# A minibinder on a tyrosine phosphatase domain, round by round

The most distinctive feature of this site is an exposed tyrosine, a broad aromatic ring with a polar tip, standing beside a histidine at the edge of the surface a binder can cover. The target is a tyrosine-specific protein phosphatase domain-containing protein from Burkholderia ubonensis, and the binder is an 89-residue helical minibinder. The structures are models, and whether a change helps, harms or preserves binding is likewise computed, not measured.

Target sequence: MITAVDFIALNTFTELVPAPDMVAISIGDPAQMPPENLSAFARAVRMEFLDLEPAEVEHYGMPEEVLFSHEQALQLSDFVQALHAERRPYRMVVHCRMGSSRSAAVALVVHQLTGCEFPRRPDAHFANLHVVELAARVTSTVIDVPRKLEGDEPHLYLPLQLQI

Starting binder sequence: MSARARAIRKLYKKFVEGMSKLAEELGVEFDPDNIDDDVMTAFHAAVYALARKLNLDDEELLNLDYDDETLDIFFDLFFEKLDKVRRSR

A model of the two together, with the target as the first chain:
């Protein structure tokens, strides 16, 4: 079963040495190489889509296939539910390039589908709304996106992610 | 891998090379391992704009010779798209 989920930036993800119970969802831009350490996770899936919404794709003159798709929502749901149905405990890490929007949205979906621990849920306030809405529709769930808290805890967290 | 994905990857290498050269000439930093989301959106928009401007399908885009004139066209499109992306924020 999936016992916890977190979301992080690519630069943080590439520095991880995964423990045997760690599983991953890797989110990249189309045609970008996945991180080399992805194969070291117990289980992983790679998805590629841009951090955009349908109106933006039309505005910039790009095809809809650069967006999170219905097929990717099914792939996400199948991966999460298969792992959650196993008796072994898994800790899930979701990354995208910036670690703030695409991965936050996917982490909210994982949390909703499994009821796992999600300590950073309050930080998921920049979650990509197209990802959340489409996944909620495909899975027949309701996913609430947290609102930005006025307490400034997320700002302290961000400086730790900027280490190059 | 699809012809489109291969074409995007080939052009991305040229893009990183050109941006690195430009950054050196201007004396500014460009880190290909830490590229801003607006820049990446503009890159992808410019790839599709180039294909439309030259009337190319995915296979023709993959086999395109990226000589200096073609790259000049691409970078003009890229900076146009970057301006558009940043104005939309």
């Amino acid at each position: 079963m999936i016992t916890a989920v977190d979301f992080i930036a690519l630069n943080t993800f590439t520095e991880l040495v995964p423990a045997p119970d760690m599983v991953a969802i890797s989110i990249g831009d189309p045609a970008q190489m996945p991180p080399e350490n992805l194969s070291a996770f117990a289980r992983a899936v790679r998805m590629e889509f841009l951090d955009l919404e349908p109106a933006e794709v039309e505005h910039y003159g790009m095809p809809e296939e650069v967006l999170f798709s219905h097929e990717q929502a099914l792939q996400l749901s199948d991966f999460v539910q298969a792992l959650h149905a196993e008796r072994r405990p898994y800790r899930m890490v979701v990354h995208c390039r910036m670690g703030s929007s695409r991965s936050a949205a996917v982490a909210l979906v994982v949390h909703q589908l499994t009821g796992c621990e999600f300590p950073r849920r309050p930080d998921a306030h920049f979650a990509n709304l197209h990802v959340v809405e489409l996944a909620a529709r495909v899975t027949s769930t309701v996913i609430d996106v947290p609102r930005k808290l006025e307490g400034d805890e997320p700002h302290l967290y961000l400086p730790l992610q900027l280490q190059i | 891998m699809s012809a489109r994905a291969r074409a995007i990857r080939k052009l991305y290498k040229k893009f990183v090379e050109g941006m690195s050269k430009l950054a050196e000439e201007l004396g500014v930093e460009f880190d290909p391992d830490n590229i801003d989301d607006d820049v990446m959106t503009a890159f992808h928009a410019a790839v599709y704009a180039l294909a439309r401007k030259l009337n190319l399908d995915d296979e023709e885009l993959l086999n395109l010779d990226y000589d200096d004139e073609t790259l000049d066209i691409f970078f003009d499109l890229f900076f146009e798209k970057l301006d558009k992306v940043r104005r939309s924020r």

The tyrosine is Tyr60 of the target, next to His59. In the starting model, the binder's last helix covers it with Lys81, Lys84, Val85 and Ser88. The second helix runs over a mixed patch: Thr41, His44, Ala45 and Tyr48 meet target residues that include Pro30, Leu50 and Met62, while Arg52 hydrogen-bonds to the backbone of Gly61. The first helix brings Arg4 to Glu65, Ile8 and Arg9 to Ala31, and Tyr12 to Gln32. Each round below changes the running best, which at first is this starting design.

Round 1. The mutation is K81F, on the last helix. It is predicted to improve affinity for the target, by a plain margin, so it becomes the running best. Lys81 used its side chain to hydrogen-bond to the backbone of Tyr60; Phe81 instead lies against Tyr60. An aromatic, uncharged side chain probably suits this aromatic neighbor better than a lysine does. Elsewhere, binder Ser88 gains a hydrogen bond to Tyr60, and the backbone of binder Asp33 gains one to Asn11. Less helpfully, binder Asp37 now sits near Asp29, a like charge.

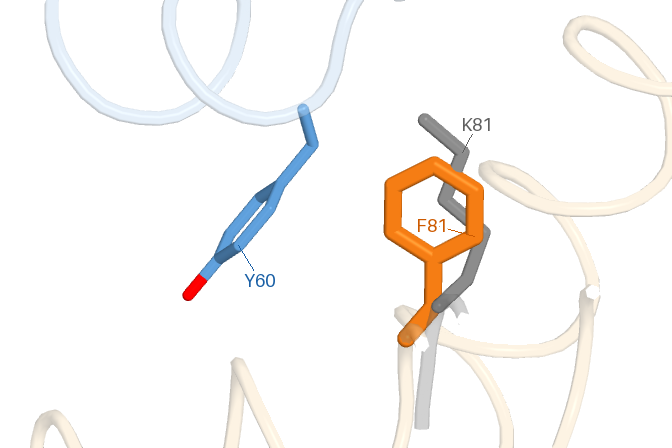
K81F beside target Tyr60, with the old side chain in gray, the new one in orange and the target in blue. Only one of the repeated predictions is pictured each time, with dashes for its possible hydrogen bonds; only those that persist from model to model count as bonds in the text.

Round 2. Two mutations arrive together, Y12Q/R52W. Predicted binding affinity turns out far lower, and the running best stays as it was. On the first helix, Tyr12 rested on target Gln32, and Gln12 has no lasting contact. On the second helix, Arg52 hydrogen-bonded to the backbone of Gly61 and lay against that residue; Trp52 does neither. Losing both contacts likely hurts, but the pair cannot show which loss matters more. Arg9 also trades its hydrogen bond to the backbone of Ala31 for simple contact with that residue.

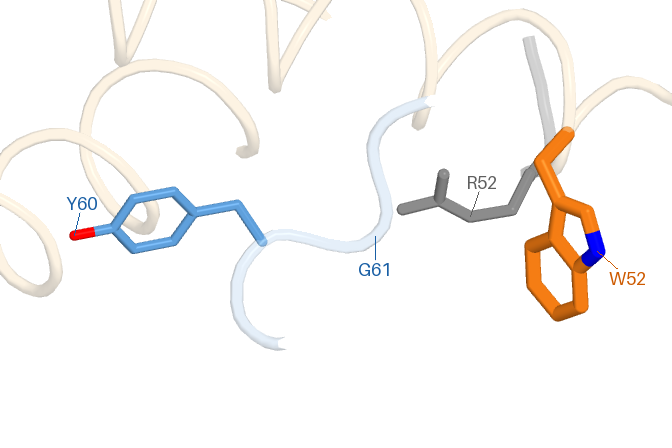
R52W, shown with target residues Tyr60 and Gly61.

Round 3. The change is R52L, alone this time. The predicted verdict is destabilizing for binding, plainly so, and the running best is kept. Leu52, like Trp52 before it, makes no lasting contact with the target, so the hydrogen bond to the backbone of Gly61 is gone again. Leucine's side chain cannot hydrogen-bond, which probably explains much of the drop. The backbone hydrogen bond from Asp33 to Asn11 disappears too.

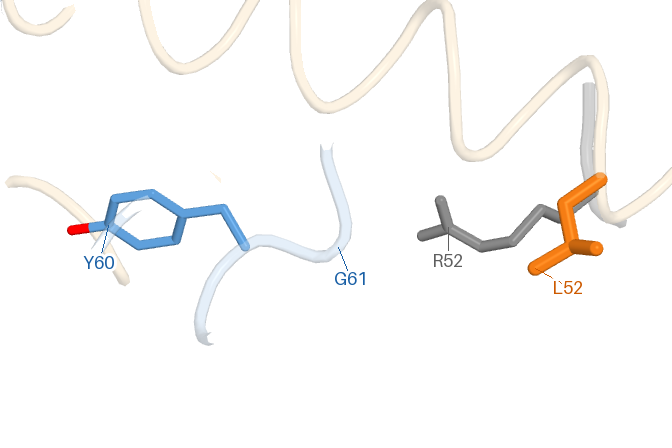
R52L, shown with target residues Tyr60 and Gly61.

Round 4. Three mutations come at once, D36W/H44A/V85F. Under them, binding to the target is predicted to be worse, and the running best stands. Asp36, in the loop before the second helix, loses its contact with Met98 when it becomes tryptophan. Ala44 still reaches Pro30 and Leu50, as His44 did. Phe85 keeps Tyr60 and adds Met62. The whole binder also shifts on the target, disturbing contacts along the first helix, including Tyr12 on Gln32. With three changes and a moved pose, the contacts do not say which mutation is responsible.

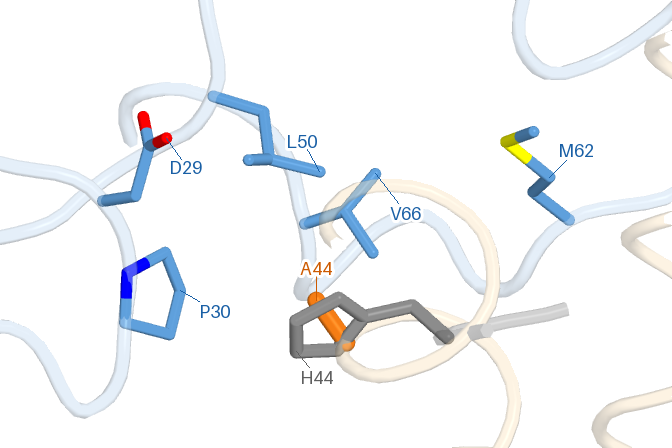
H44A, with target residues Asp29, Pro30, Leu50, Met62 and Val66 around it.

Round 5. The mutation is I8L, on the first helix. The variant is predicted to be an impaired binder, by a plain margin, and the running best does not change. Both Ile8 and Leu8 sit against Ala31, so the direct contact survives. The two side chains have the same size but different branching, and the losses nearby suggest that shape matters here: Arg9 leaves Met33, His44 leaves Pro30, and Asp33 loses its backbone hydrogen bond to Asn11. Arg9 and Met40 do pick up contacts with Ala31 and Gln32.

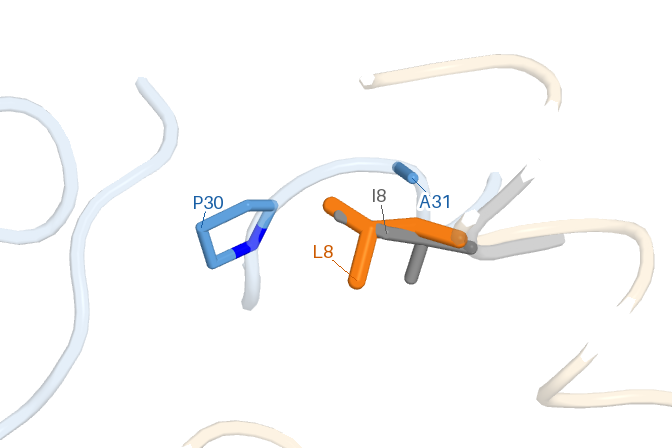
I8L, with target residues Pro30 and Ala31.

Round 6. The first helix takes two mutations, R4I/A5V. They are predicted to weaken affinity for the target, and the running best holds. Arg4 is only lightly in touch with Pro63 and Glu65 in this model, and Ile4 loses even that. Val5, by contrast, settles on Ala31, which Ala5 merely grazed. One likely cost is the removal of a positive charge near the negative Glu65, though the pairing prevents a firm assignment. Arg9 also loses Met33, and Asp33 its hydrogen bond to Asn11.

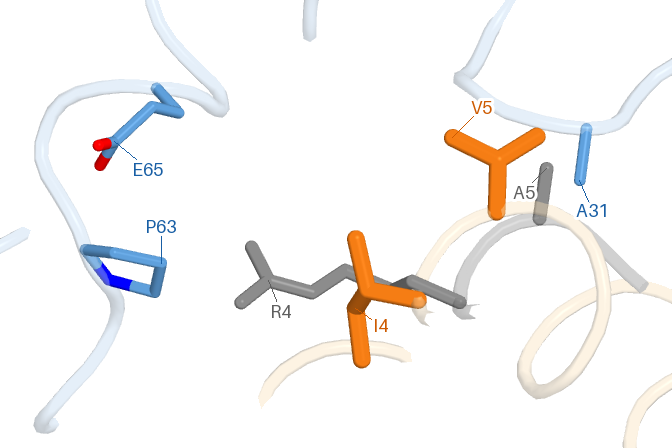
R4I and A5V, with target residues Ala31, Pro63 and Glu65.

Round 7. The mutation is A45Y, in the middle of the second helix. Predicted binding affinity turns out lower, and the running best remains. Ala45 rests on Met62; Tyr45 leaves it and lies on Tyr60 instead. Thr41 and Lys84 then lose their contacts with Tyr60, and Lys84 also loses His59. The likeliest reading is crowding: a bulky side chain takes up space that its neighbors were using. New contacts from Arg9 to Ala31 and from Asp37 to Met98 do not make up for it.

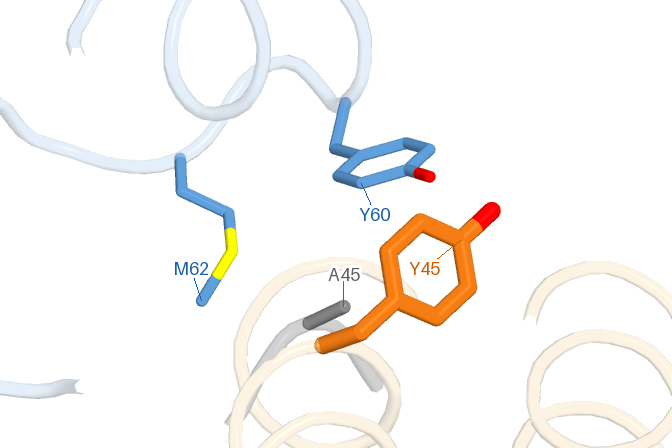
A45Y, with target residues Tyr60 and Met62.

Round 8. The change is A3D/F30Y, one mutation near the start of the first helix and one in the loop after it. The predicted verdict is stabilizing for binding, by a plain margin, and the pair joins K81F in the running best. Neither position has a lasting contact with the target before or after, and no other contact changes. The interface therefore does not explain the gain, and nothing here separates the two mutations.

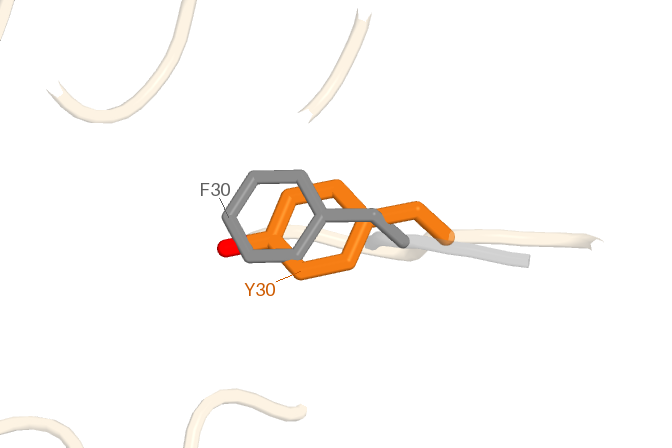
F30Y on the binder, with no target residue close enough to be drawn.

Round 9. Three mutations are combined, Y12Q/I35L/A45V. Under them, binding is predicted to be far worse, so the running best is retained. Gln12 again loses the contact that Tyr12 makes with Gln32. Leu35 grazes Arg97 but no longer Met98. Val45 keeps Met62 and adds Tyr60. A short polar side chain is probably a poor stand-in for the tyrosine at position 12, yet Y12Q has never been seen alone. Asp33 also loses its hydrogen bond to Asn11, and Met40 its contact with Asp29.

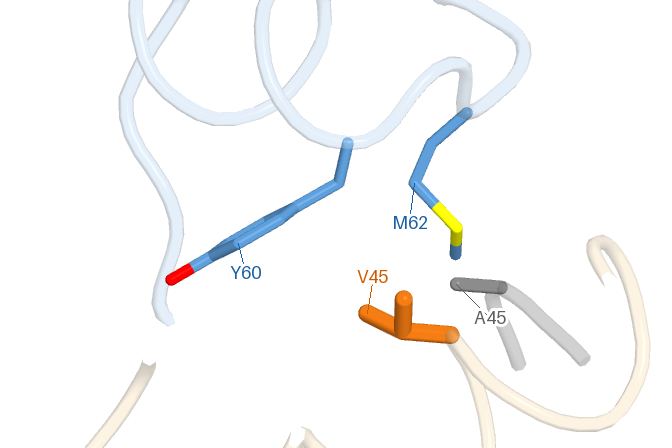
A45V, with target residues Tyr60 and Met62.

Round 10. The mutation is R9Q, on the first helix. The variant is predicted to be an equivalent binder, and the running best is left in place. Arg9 hydrogen-bonds through its side chain to the backbone of Ala31 and touches Met33. Gln9 keeps the hydrogen bond and rests on Ala31 instead. Both side chains are polar and able to hydrogen-bond, which probably explains why the swap costs little.

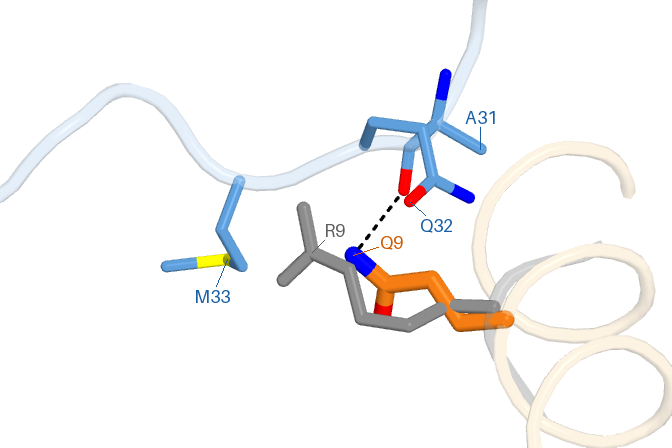
R9Q, with target residues Ala31, Gln32 and Met33.

Round 11. Two mutations appear together, I8L/F81Y. They are predicted to weaken affinity for the target strongly, and the running best stays put. Leu8 now only skims Ala31, while Tyr81 still lies on Tyr60 as Phe81 did. Since I8L is also predicted to be harmful alone, it probably contributes, but the share due to F81Y is unknown. Lys84 gains a hydrogen bond to the backbone of His59; against that, Arg89 loses a salt bridge with Glu56 and Asp33 its link to Asn11.

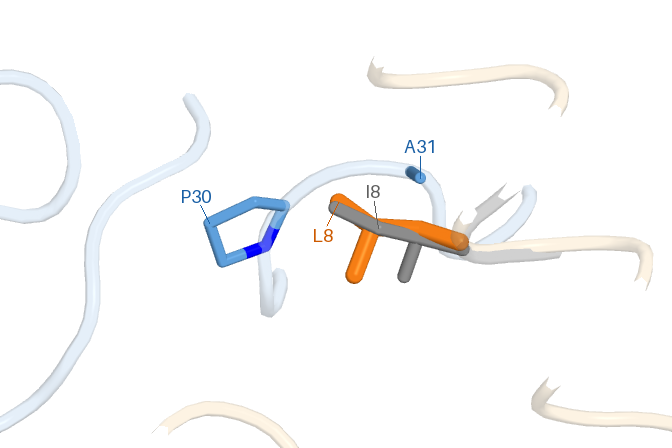
I8L, with target residues Pro30 and Ala31.

Round 12. Three mutations come as a set, I35Y/T70I/V85I. Predicted binding affinity turns out higher, by a plain margin, and all three enter the running best. Tyr35, like Ile35, only brushes Arg97 and Met98. Position 70, on the last helix, is away from the target in both forms. Ile85 stays on Tyr60 where Val85 was, and its slightly larger apolar side chain may help, though no variant isolates it. The gain comes despite the loss of Thr41's contact with Tyr60 and of Asp33's hydrogen bond to Asn11.

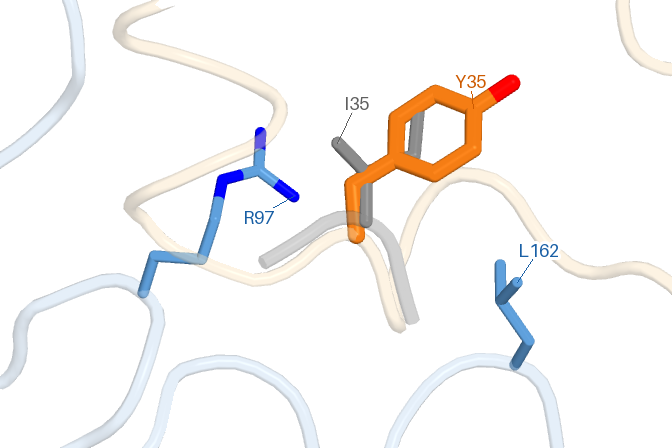
I35Y, with target residues Arg97 and Leu162.

Round 13. The change is D68E, near the start of the last helix. The predicted verdict is neutral for binding, and the running best is unchanged. Neither Asp68 nor Glu68 has a lasting contact with the target. The mutation keeps the negative charge and adds only a little length, so a small effect is unsurprising.

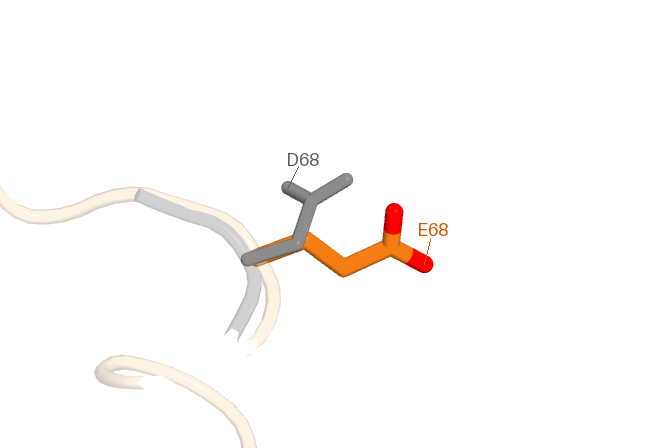
D68E on the binder, with no target residue close enough to be drawn.

Round 14. Three mutations fall together, R4L/F81W/K84Q. Under them, binding to the target is predicted to be much worse, and the running best survives. Arg4 forms a salt bridge with Glu65 that the uncharged Leu4 cannot make. Lys84 lies against His59 and Tyr60, and Gln84 holds neither. Trp81 keeps contact with Tyr60. The lost charge pair is a plausible part of the damage, but the three effects cannot be separated. Ala45 also loses Met62 and Ser88 its hydrogen bond to Tyr60, while Thr41 regains Tyr60.

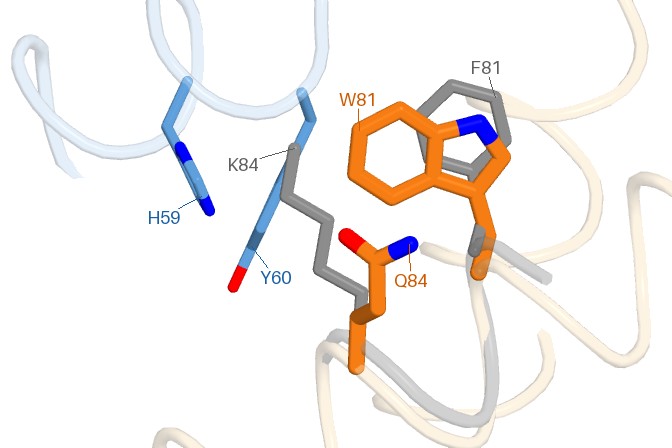
F81W and K84Q, with target residues His59 and Tyr60.

Round 15. The mutations are Y48T/S88F, on the second and last helices. The variant is predicted to be a severely impaired binder, and the running best carries on. Tyr48 covers Met62 and Pro63, and Ser88 hydrogen-bonds to Tyr60. The model does not place either replacement reliably, so their new contacts cannot be read. Threonine is much smaller than tyrosine, and phenylalanine's side chain cannot hydrogen-bond, so both swaps may cost something.

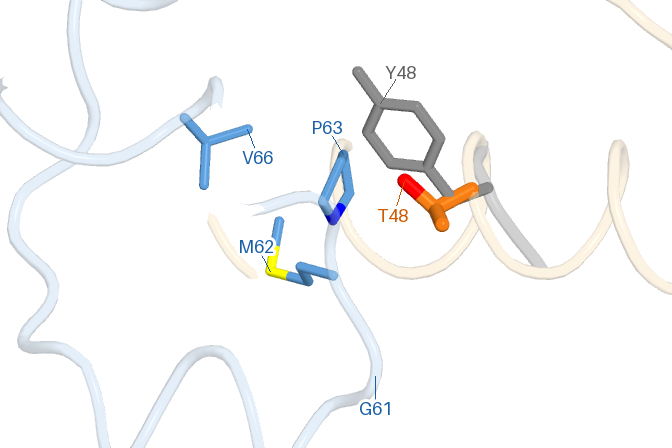
Y48T, with target residues Gly61, Met62, Pro63 and Val66.

Round 16. The mutation is D65E, in the loop before the last helix. It is predicted to leave affinity for the target as is, and the running best is not replaced. Position 65 of the binder is clear of the target in both forms, and the charge is the same, which fits the absence of any effect.

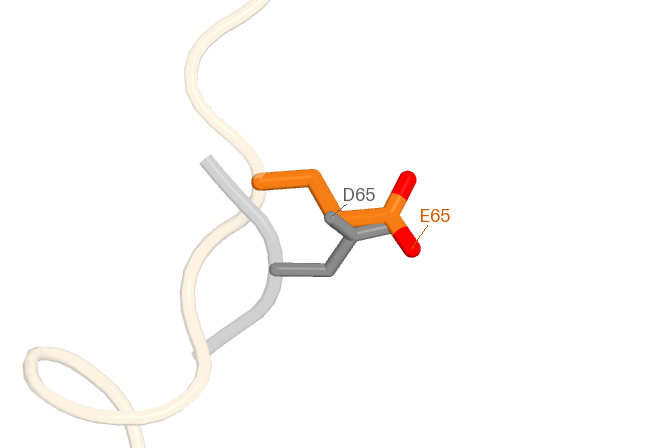
D65E on the binder, with no target residue close enough to be drawn.

Round 17. Two mutations are made, S2T/R9Q. Predicted binding affinity turns out unchanged, and the running best is kept. Residue 2, near the binder's start, has no lasting contact as serine or threonine. Gln9 again keeps the hydrogen bond to the backbone of Ala31 and its contact with that residue, giving up only Met33. This agrees with R9Q alone: a polar side chain that can hydrogen-bond seems to be enough here.

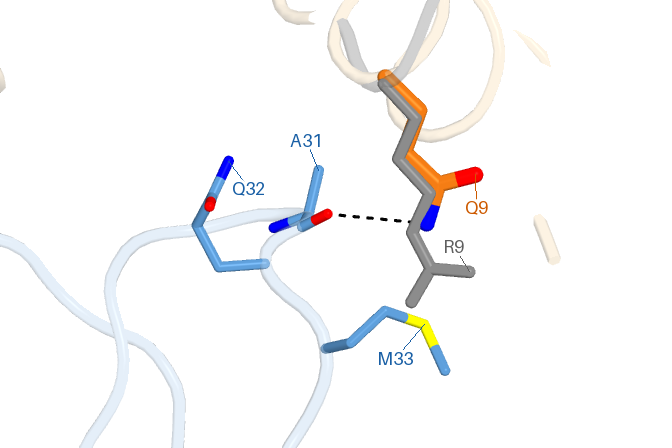
R9Q, with target residues Ala31, Gln32 and Met33.

The overall best is therefore the design from round 12, which carries K81F, A3D, F30Y, I35Y, T70I and V85I. It is predicted to bind far better than the starting design.

Final binder sequence: MSDRARAIRKLYKKFVEGMSKLAEELGVEYDPDNYDDDVMTAFHAAVYALARKLNLDDEELLNLDYDDEILDIFFDLFFEFLDKIRRSR

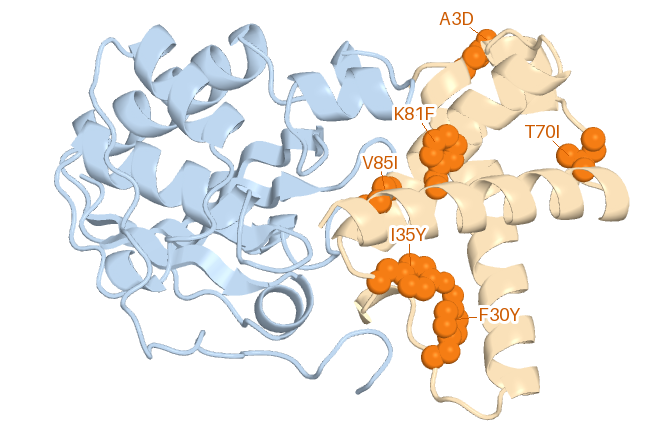
The whole final complex, with the target in pale blue, the binder in pale orange and the side chains that differ from the start as orange spheres.

What does this target want from a binder? Around Tyr60, the predictions favor an apolar, aromatic side chain at position 81, where phenylalanine is predicted to beat lysine. Tyrosine and tryptophan there appear only in poor combinations, so they remain unsettled. Isoleucine at 85 fits the same apolar surface, and Lys84 and Ser88 complete the cover, though neither has been changed alone.

On the second helix, Arg52 is the clearest polar anchor: leucine alone is predicted to be worse, and both replacements tried lose the hydrogen bond to the backbone of Gly61. Position 45 favors a small side chain over tyrosine; valine is unresolved. Tyr48 covers Met62 and Pro63 and is probably best left large. Asp37 pairs with Arg102 in the final model but also sits near Asp29 and Asp51, so further negative charge there looks unwise.

On the first helix, the predictions favor isoleucine over leucine at 8 and accept either arginine or glutamine at 9. Arginine at 4 suits the negative Glu65, and tyrosine at 12 suits Gln32, although the evidence for both comes only from combined changes.

The things to avoid are losing the hydrogen bond at Gly61, crowding the middle of the second helix and stripping the positive charge facing Glu65. Finally, A3D/F30Y is a reminder that a predicted gain can come from positions that never touch the target, for reasons the contacts do not reveal.